# Substitutions in a minibinder against small nuclear ribonucleoprotein Sm D2

Target sequence: MSLLNKPKSEMTPEELQKREEEEFNTGPLSVLTQSIKNNTQVLINCRNNKKLLGRVKAFDRHCNMVLENVKEIWTEVPKSGKGKKKSKPVNKDRYISKMFLRGNSVIVVLRNPLIAGK

Starting binder: PSLAELWEELVEAVELFGRSLREFLERYRVVRRGFEELRRTASPADRRDIEAYIAELDDMAREAREALAQ

Here is the predicted structure of the unmutated complex.
């Protein structure tokens, strides 16, 4: 039985570590692995209409993340509904030195192109 | 401009989005055009990144226009 087909309950600690490394290096979360390895900033678009510019410190298989040096950016338009009192958009940003981001809030992660001479 | 330089311009545009939607929209046109021009000669891997960056910029521009226009 190949390691990929082997039940996790039958794996040694070393086999479990190897399987996890393969998943994080070749799977959909590889952009986060790359950010950690290269210490590069990423741009994250979130379901709550916020954009995060920050560096990934840690993550798990569910895309939960610890981020550092984060600039959180969003715009609010105060509710006026049927146009009775239209308000101008309010632009907001804030700095967060370290934060936890739940994976279910993430729409997309854009990687910093780590390419010499680009 | 290089892809790395355009990434930095993208980051600056995203930061403008948090300060002024009108200034963001002005910068968006310039940054988007830069990515479009670079895409024409980019490798397939770079082209995929560039297309994702353009898609994000376009989404932000749509959000900005909707917030301003009403």
């Amino acid at each position: 039985m190949s390691l990929l087909n082997k039940p996790k309950s039958e794996m040694t600690p070393e086999e479990l570590q190897k399987r996890e490394e393969e998943e994080f290096n070749t799977g959909p979360l590889s952009v986060l692995t790359q950010s950690i390895k290269n210490n590069t900033q990423v741009l994250i678009n979130c379901r709550n209409n916020k954009k995060l510019l920050g560096r990934v410190k840690a993550f798990d298989r569910h895309c939960n993340m610890v981020l550092e040096n984060v600039k959180e950016i969003w715009t609010e338009v105060p509710k006026s509904g049927k146009g009775k009192k239209k308000s101008k958009p309010v632009n907001k940003d804030r700095y967060i030195s370290k934060m936890f981001l739940r994976g279910n809030s993430v729409i997309v992660v854009l990687r910093n192109p780590l390419i010499a001479g680009k | 401009p290089s892809l790395a330089e355009l990434w930095e311009e993208l980051v600056e545009a995203v930061e403008l989005f948090g300060r002024s939607l009108r200034e963001f929209l002005e910068r968006y046109r310039v940054v988007r055009r830069g990515f479009e021009e670079l895409r024409r000669t980019a490798s397939p891997a770079d082209r995929r990144d560039i297309e994702a960056y353009i898609a994000e910029l376009d989404d932000m521009a749509r959000e900005a226009r909707e917030a301003l226009a009403q």

All structures and changes in binding described here come from computation, not from measurement.

## Contacts from all three helices

The first mutant is R19L/E63D. Binder R19, in helix 1, makes a backbone hydrogen bond with target N91, and binder E63, in helix 3, forms a salt bridge with target K51. Would dropping this mutant mean missing a better predicted binder?

Result: No, predicted binding falls sharply, and the starting design remains the parent. No reliable pose emerges. The shorter aspartate may struggle to reach target K51, but either substitution could be responsible.

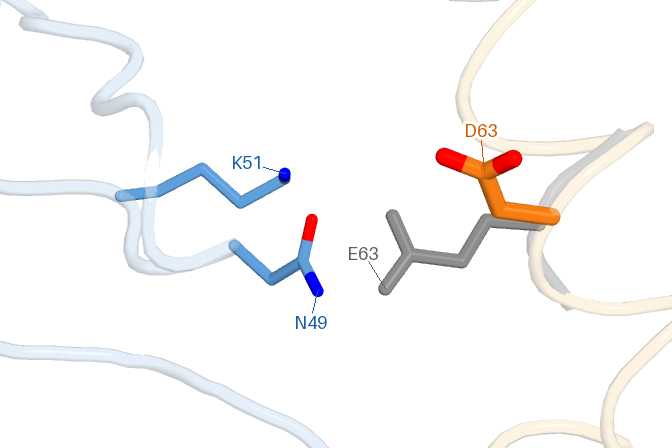
E63D laid onto the parent's pose near target N49 and K51, with the old side chain gray, the new one orange and target residues blue. In every panel, a dashed line is a polar contact in that particular model; some don't hold up in repeat predictions, and the text doesn't count them.

Binder W7, in helix 1, lies against target L110, R111, N112 and P113. Is W7F likely to strengthen binding?

Result: No, it is predicted to weaken it greatly, and the binder's placement becomes uncertain. Phenylalanine is still aromatic, but its smaller ring probably cannot cover this stretch of strand and loop as tryptophan does.

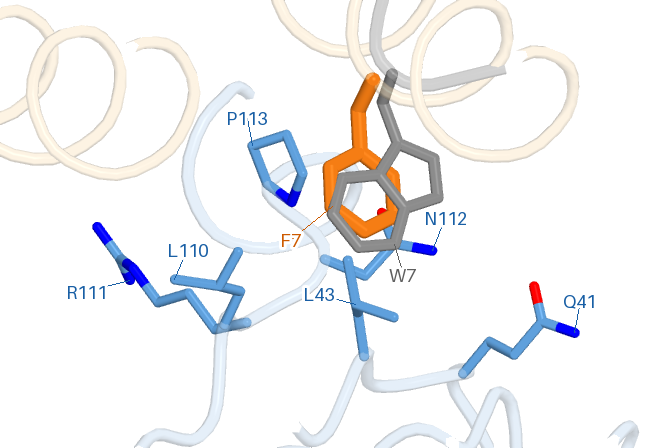
W7F beside target Q41, L43 and L110 through P113.

Binder L21, in helix 2, rests on target T75 and P89, while binder E66, in helix 3, has no consistent partner on the target. Is L21P/E66A predicted to strengthen or weaken binding?

Result: It is predicted to weaken it severely, with no dependable pose. Proline lacks a backbone amide hydrogen and may distort the start of helix 2, although E66A could also contribute.

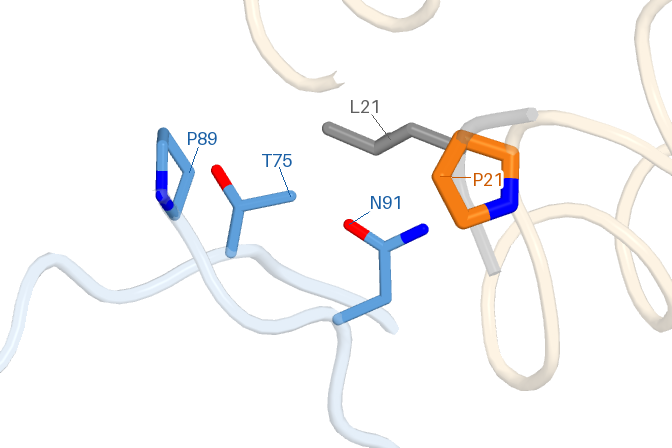
L21P near target T75, P89 and N91.

## Helix 3 and the target's strands

Binder E56 hydrogen bonds to target N45 and lies against both that residue and target L110. Would dropping E56A mean missing a better predicted binder?

Result: Yes, predicted binding improves, and E56A becomes the parent. Alanine only grazes target N45 and L110, so added contact does not explain the gain. Holding a charged glutamate beside a leucine, partly out of water, may cost more than its hydrogen bond repays.

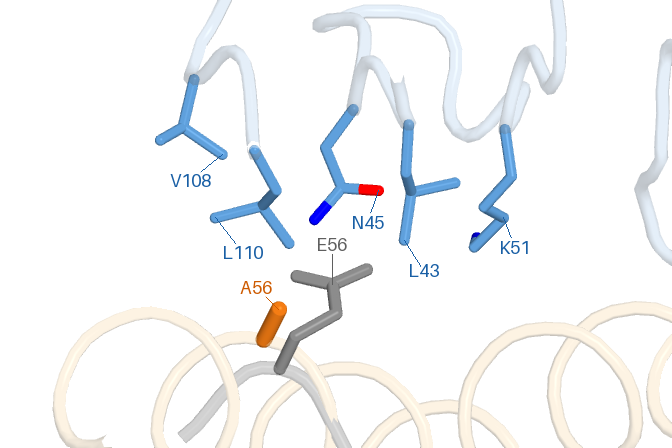
E56A among target L43, N45, K51, V108 and L110.

Binder A56 now just reaches target N45 and L110, and binder E63 still pairs with target K51. Is A56H/E63Q likely to strengthen binding?

Result: No, predicted binding is much weaker. Binder H56 meets target L43, N45 and L110, and binder L10 gains contact with target L43, while binder Q63 makes a hydrogen bond to target K51 in place of the salt bridge. Extra contact need not help: histidine may crowd the strands, the lost charge may be costly, or both.

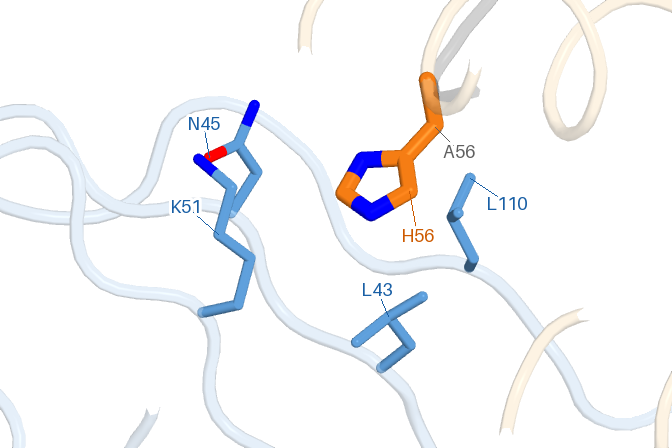
A56H beside target L43, N45, K51 and L110.

## Helices 1 and 2

In the parent, binder L21 touches target P89. Is L21H predicted to strengthen or weaken binding?

Result: It is predicted to weaken it greatly, and the complex has no settled arrangement. In this parent, the more polar histidine apparently cannot make up for leucine's nonpolar contact with the proline ring.

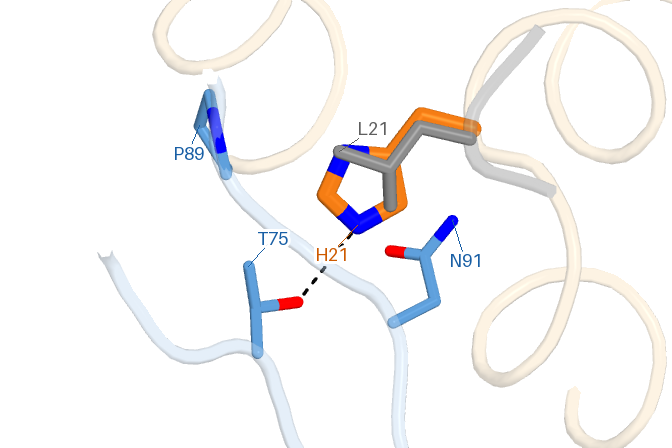
L21H near target T75, P89 and N91.

Neither binder L10, in helix 1, nor binder E26, in helix 2, touches the target consistently. Would dropping L10M/E26R mean missing a better predicted binder?

Result: Yes, it is predicted to bind better, and both substitutions join E56A in the parent. Binder M10 brushes target L43, while binder R26 finds no lasting partner. Flexible methionine may fit the nonpolar surface better, or the charge reversal may help indirectly. These sparse contacts do not settle the matter.

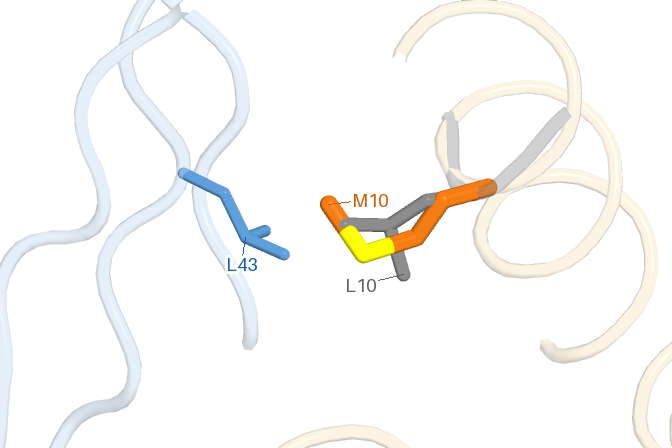
L10M beside target L43.

## Salt bridges and their surroundings

Binder E15 lies along target K71 and forms a salt bridge with it. Binder Y53 rests on target L110 and hydrogen bonds to the backbone of target R111. Is E15V/Y53W likely to strengthen binding?

Result: No, a large loss is predicted, without a trustworthy pose. Valine cannot form the salt bridge, and tryptophan is bulkier than tyrosine and lacks its hydroxyl. Either change might explain the loss.

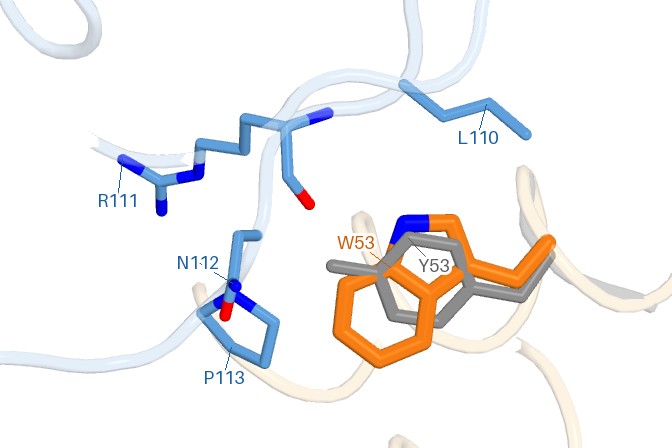
Y53W laid onto the parent's pose beside target L110, R111, N112 and P113.

Binder G18 shares a hydrogen bond with target K92, backbone to backbone, and binder D49 sits against target R111 in a salt bridge. Is G18E/D49W predicted to strengthen or weaken binding?

Result: It is predicted to weaken it sharply, leaving the docking uncertain. A side chain at binder position 18 may push the backbones apart, while tryptophan removes a charge pair. Their effects cannot be separated here.

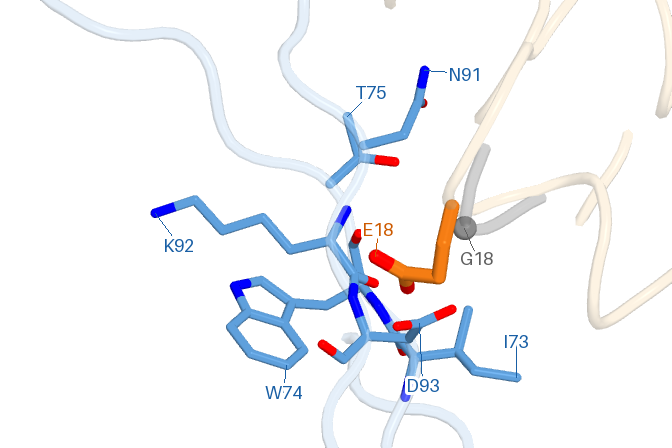
G18E laid onto the parent's pose near target I73 through T75 and N91 through D93.

## Helix 2 away from the target

Binder E36 makes no regular contact with the target. Would dropping E36L mean missing a better predicted binder?

Result: No, predicted binding is about the same, and the parent stays as it is. Leucine does not engage the target either, so this position is probably too distant for the lost charge to matter.

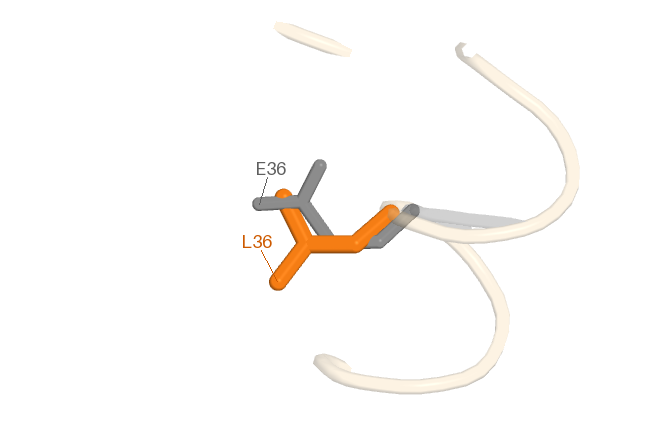
E36L, with no target residue near enough to draw.

## The target's strands and the region around P89

Binder V14 nestles against target L43, and binder E63 pairs with target K51. Is V14F/E63G likely to strengthen binding?

Result: No, it is expected to bind far more weakly, and no clear pose results. Phenylalanine may be too large for valine's space. Glycine also removes the salt bridge and may loosen helix 3, so neither substitution can be singled out.

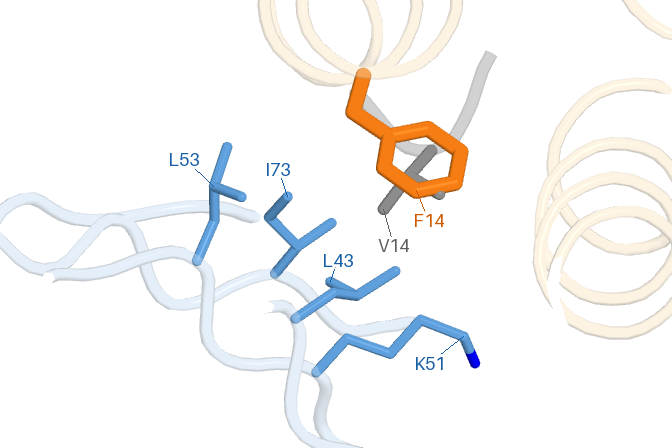
V14F among target L43, K51, L53 and I73.

Binder S20, in a loop, skims target N91, while binder L21 contacts target P89 and N91. Is S20T/L21Q predicted to strengthen or weaken binding?

Result: It is predicted to weaken it. Binder T20 still skims target N91, and binder Q21 lies against that asparagine and hydrogen bonds to it. Binder F17 and E63 gain contacts with target T75, and binder Q70 gains a backbone hydrogen bond with target K88. These additions may fail to repay the lost contact with target P89, though the cause is unclear.

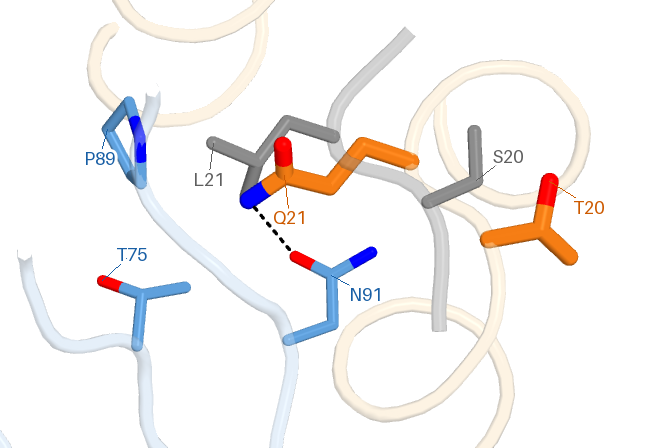
S20T/L21Q near target T75, P89 and N91.

The parent retains L21 against target P89 and N91, and its terminal Q70 lightly touches target V77 and K86. Would dropping L21S/Q70N mean missing a better predicted binder?

Result: No, computed binding declines steeply, and the binder cannot be placed reliably. Serine may be too small to replace leucine's contacts, although shortening the terminal side chain could play a part.

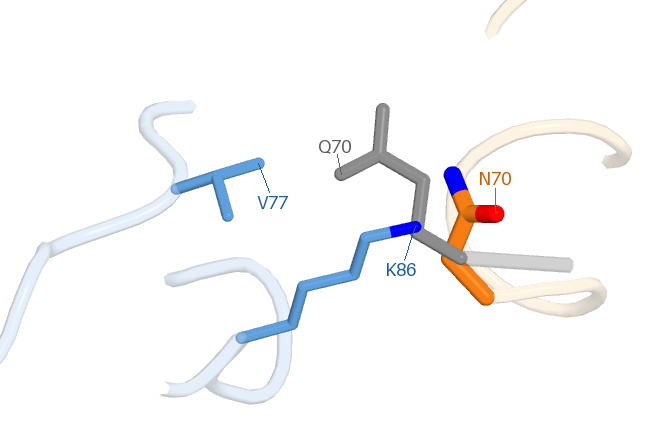
Q70N laid onto the parent's pose near target V77 and K86.

Binder R19 makes a backbone hydrogen bond with target N91 but sits near target K71, another positive charge. Binder L21 touches target P89 and N91. Is R19K/L21H likely to strengthen binding?

Result: Yes, stronger binding is predicted, and both substitutions enter the parent. Binder K19 forms a salt bridge against target D93, and binder H21 touches and hydrogen bonds to target T75 and N91.

Other contacts shift too. Binder V14 gains target L53, binder Q70 gains target P89, and binder F17 trades contact with target K51 for a backbone hydrogen bond with target N91. Binder G18 loses its bond to target K92.

L21H alone fares very poorly in an earlier parent, so its effect seems to depend on context. Lysine may replace repulsion with attraction and let histidine settle among polar partners. However, R19K is not tested alone, and this parent also carries L10M/E26R.

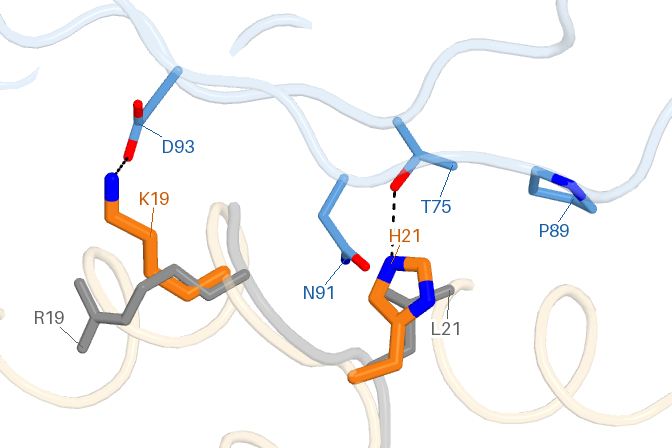
R19K/L21H beside target T75, P89, N91 and D93.

Binder H21 now lies against target T75 and N91, hydrogen bonding to both. Is H21D predicted to strengthen or weaken binding?

Result: It is predicted to weaken it greatly, with no convincing pose. Polarity alone seems insufficient: aspartate is shorter, carries a negative charge and cannot donate a side-chain hydrogen bond.

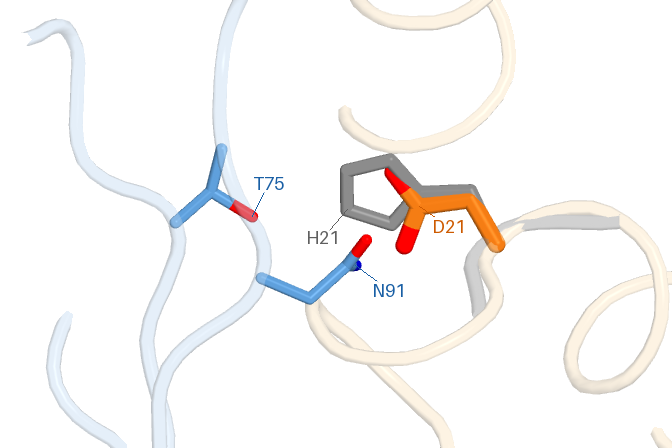
H21D laid onto the parent's pose near target T75 and N91.

Binder G18 makes only glancing contact with target I73, N91, K92 and D93, and binder Q70 rests on target P89. Would dropping G18Y/Q70A mean missing a better predicted binder?

Result: No, predicted binding is far weaker, and the arrangement is unresolved. There is probably too little room for tyrosine so close to the target's strands, but alanine may also give up the contact with target P89.

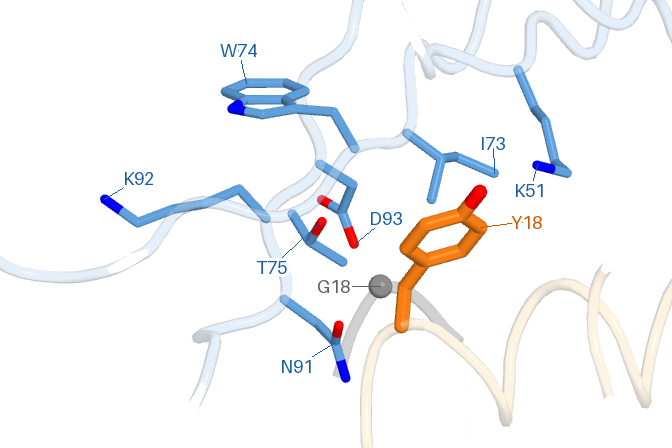
G18Y among target K51, I73 through T75 and N91 through D93.

## The whole interface

The best design carries L10M/R19K/L21H/E26R/E56A. It is predicted to bind far better than the starting design, and its interface is modelled with confidence.

Final binder: PSLAELWEEMVEAVELFGKSHREFLRRYRVVRRGFEELRRTASPADRRDIEAYIAALDDMAREAREALAQ

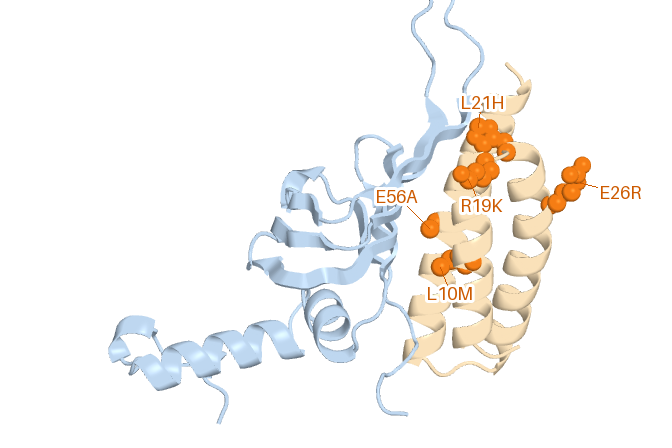
The final complex, with the target pale blue, the binder pale orange and side chains that differ from the start shown as orange spheres.

The predictions favor a binder that covers the target's nonpolar surfaces with closely fitting side chains. Binder W7 spans target V42 and L110 through P113, and phenylalanine is a poor replacement. Binder L3 and Y53 share that patch, while binder V11 and V14 cover the one formed by target L43 and L53. At binder position 56, small alanine is preferred to glutamate.

Around these patches, the favored design matches charges: binder E15 with target K71, binder K19 with target D93, binder D49 with target R111, and binder E63 with target K51. Binder H21 suits target T75 and N91, but appears in an improved design only alongside K19.

The predictions argue against removing those acidic side chains, enlarging binder G18 or V14, or placing proline, serine, glutamine or aspartate at binder position 21. Most of these cautions come from paired substitutions, so they are less certain than the preferences for tryptophan at 7, alanine at 56 and histidine over aspartate at 21.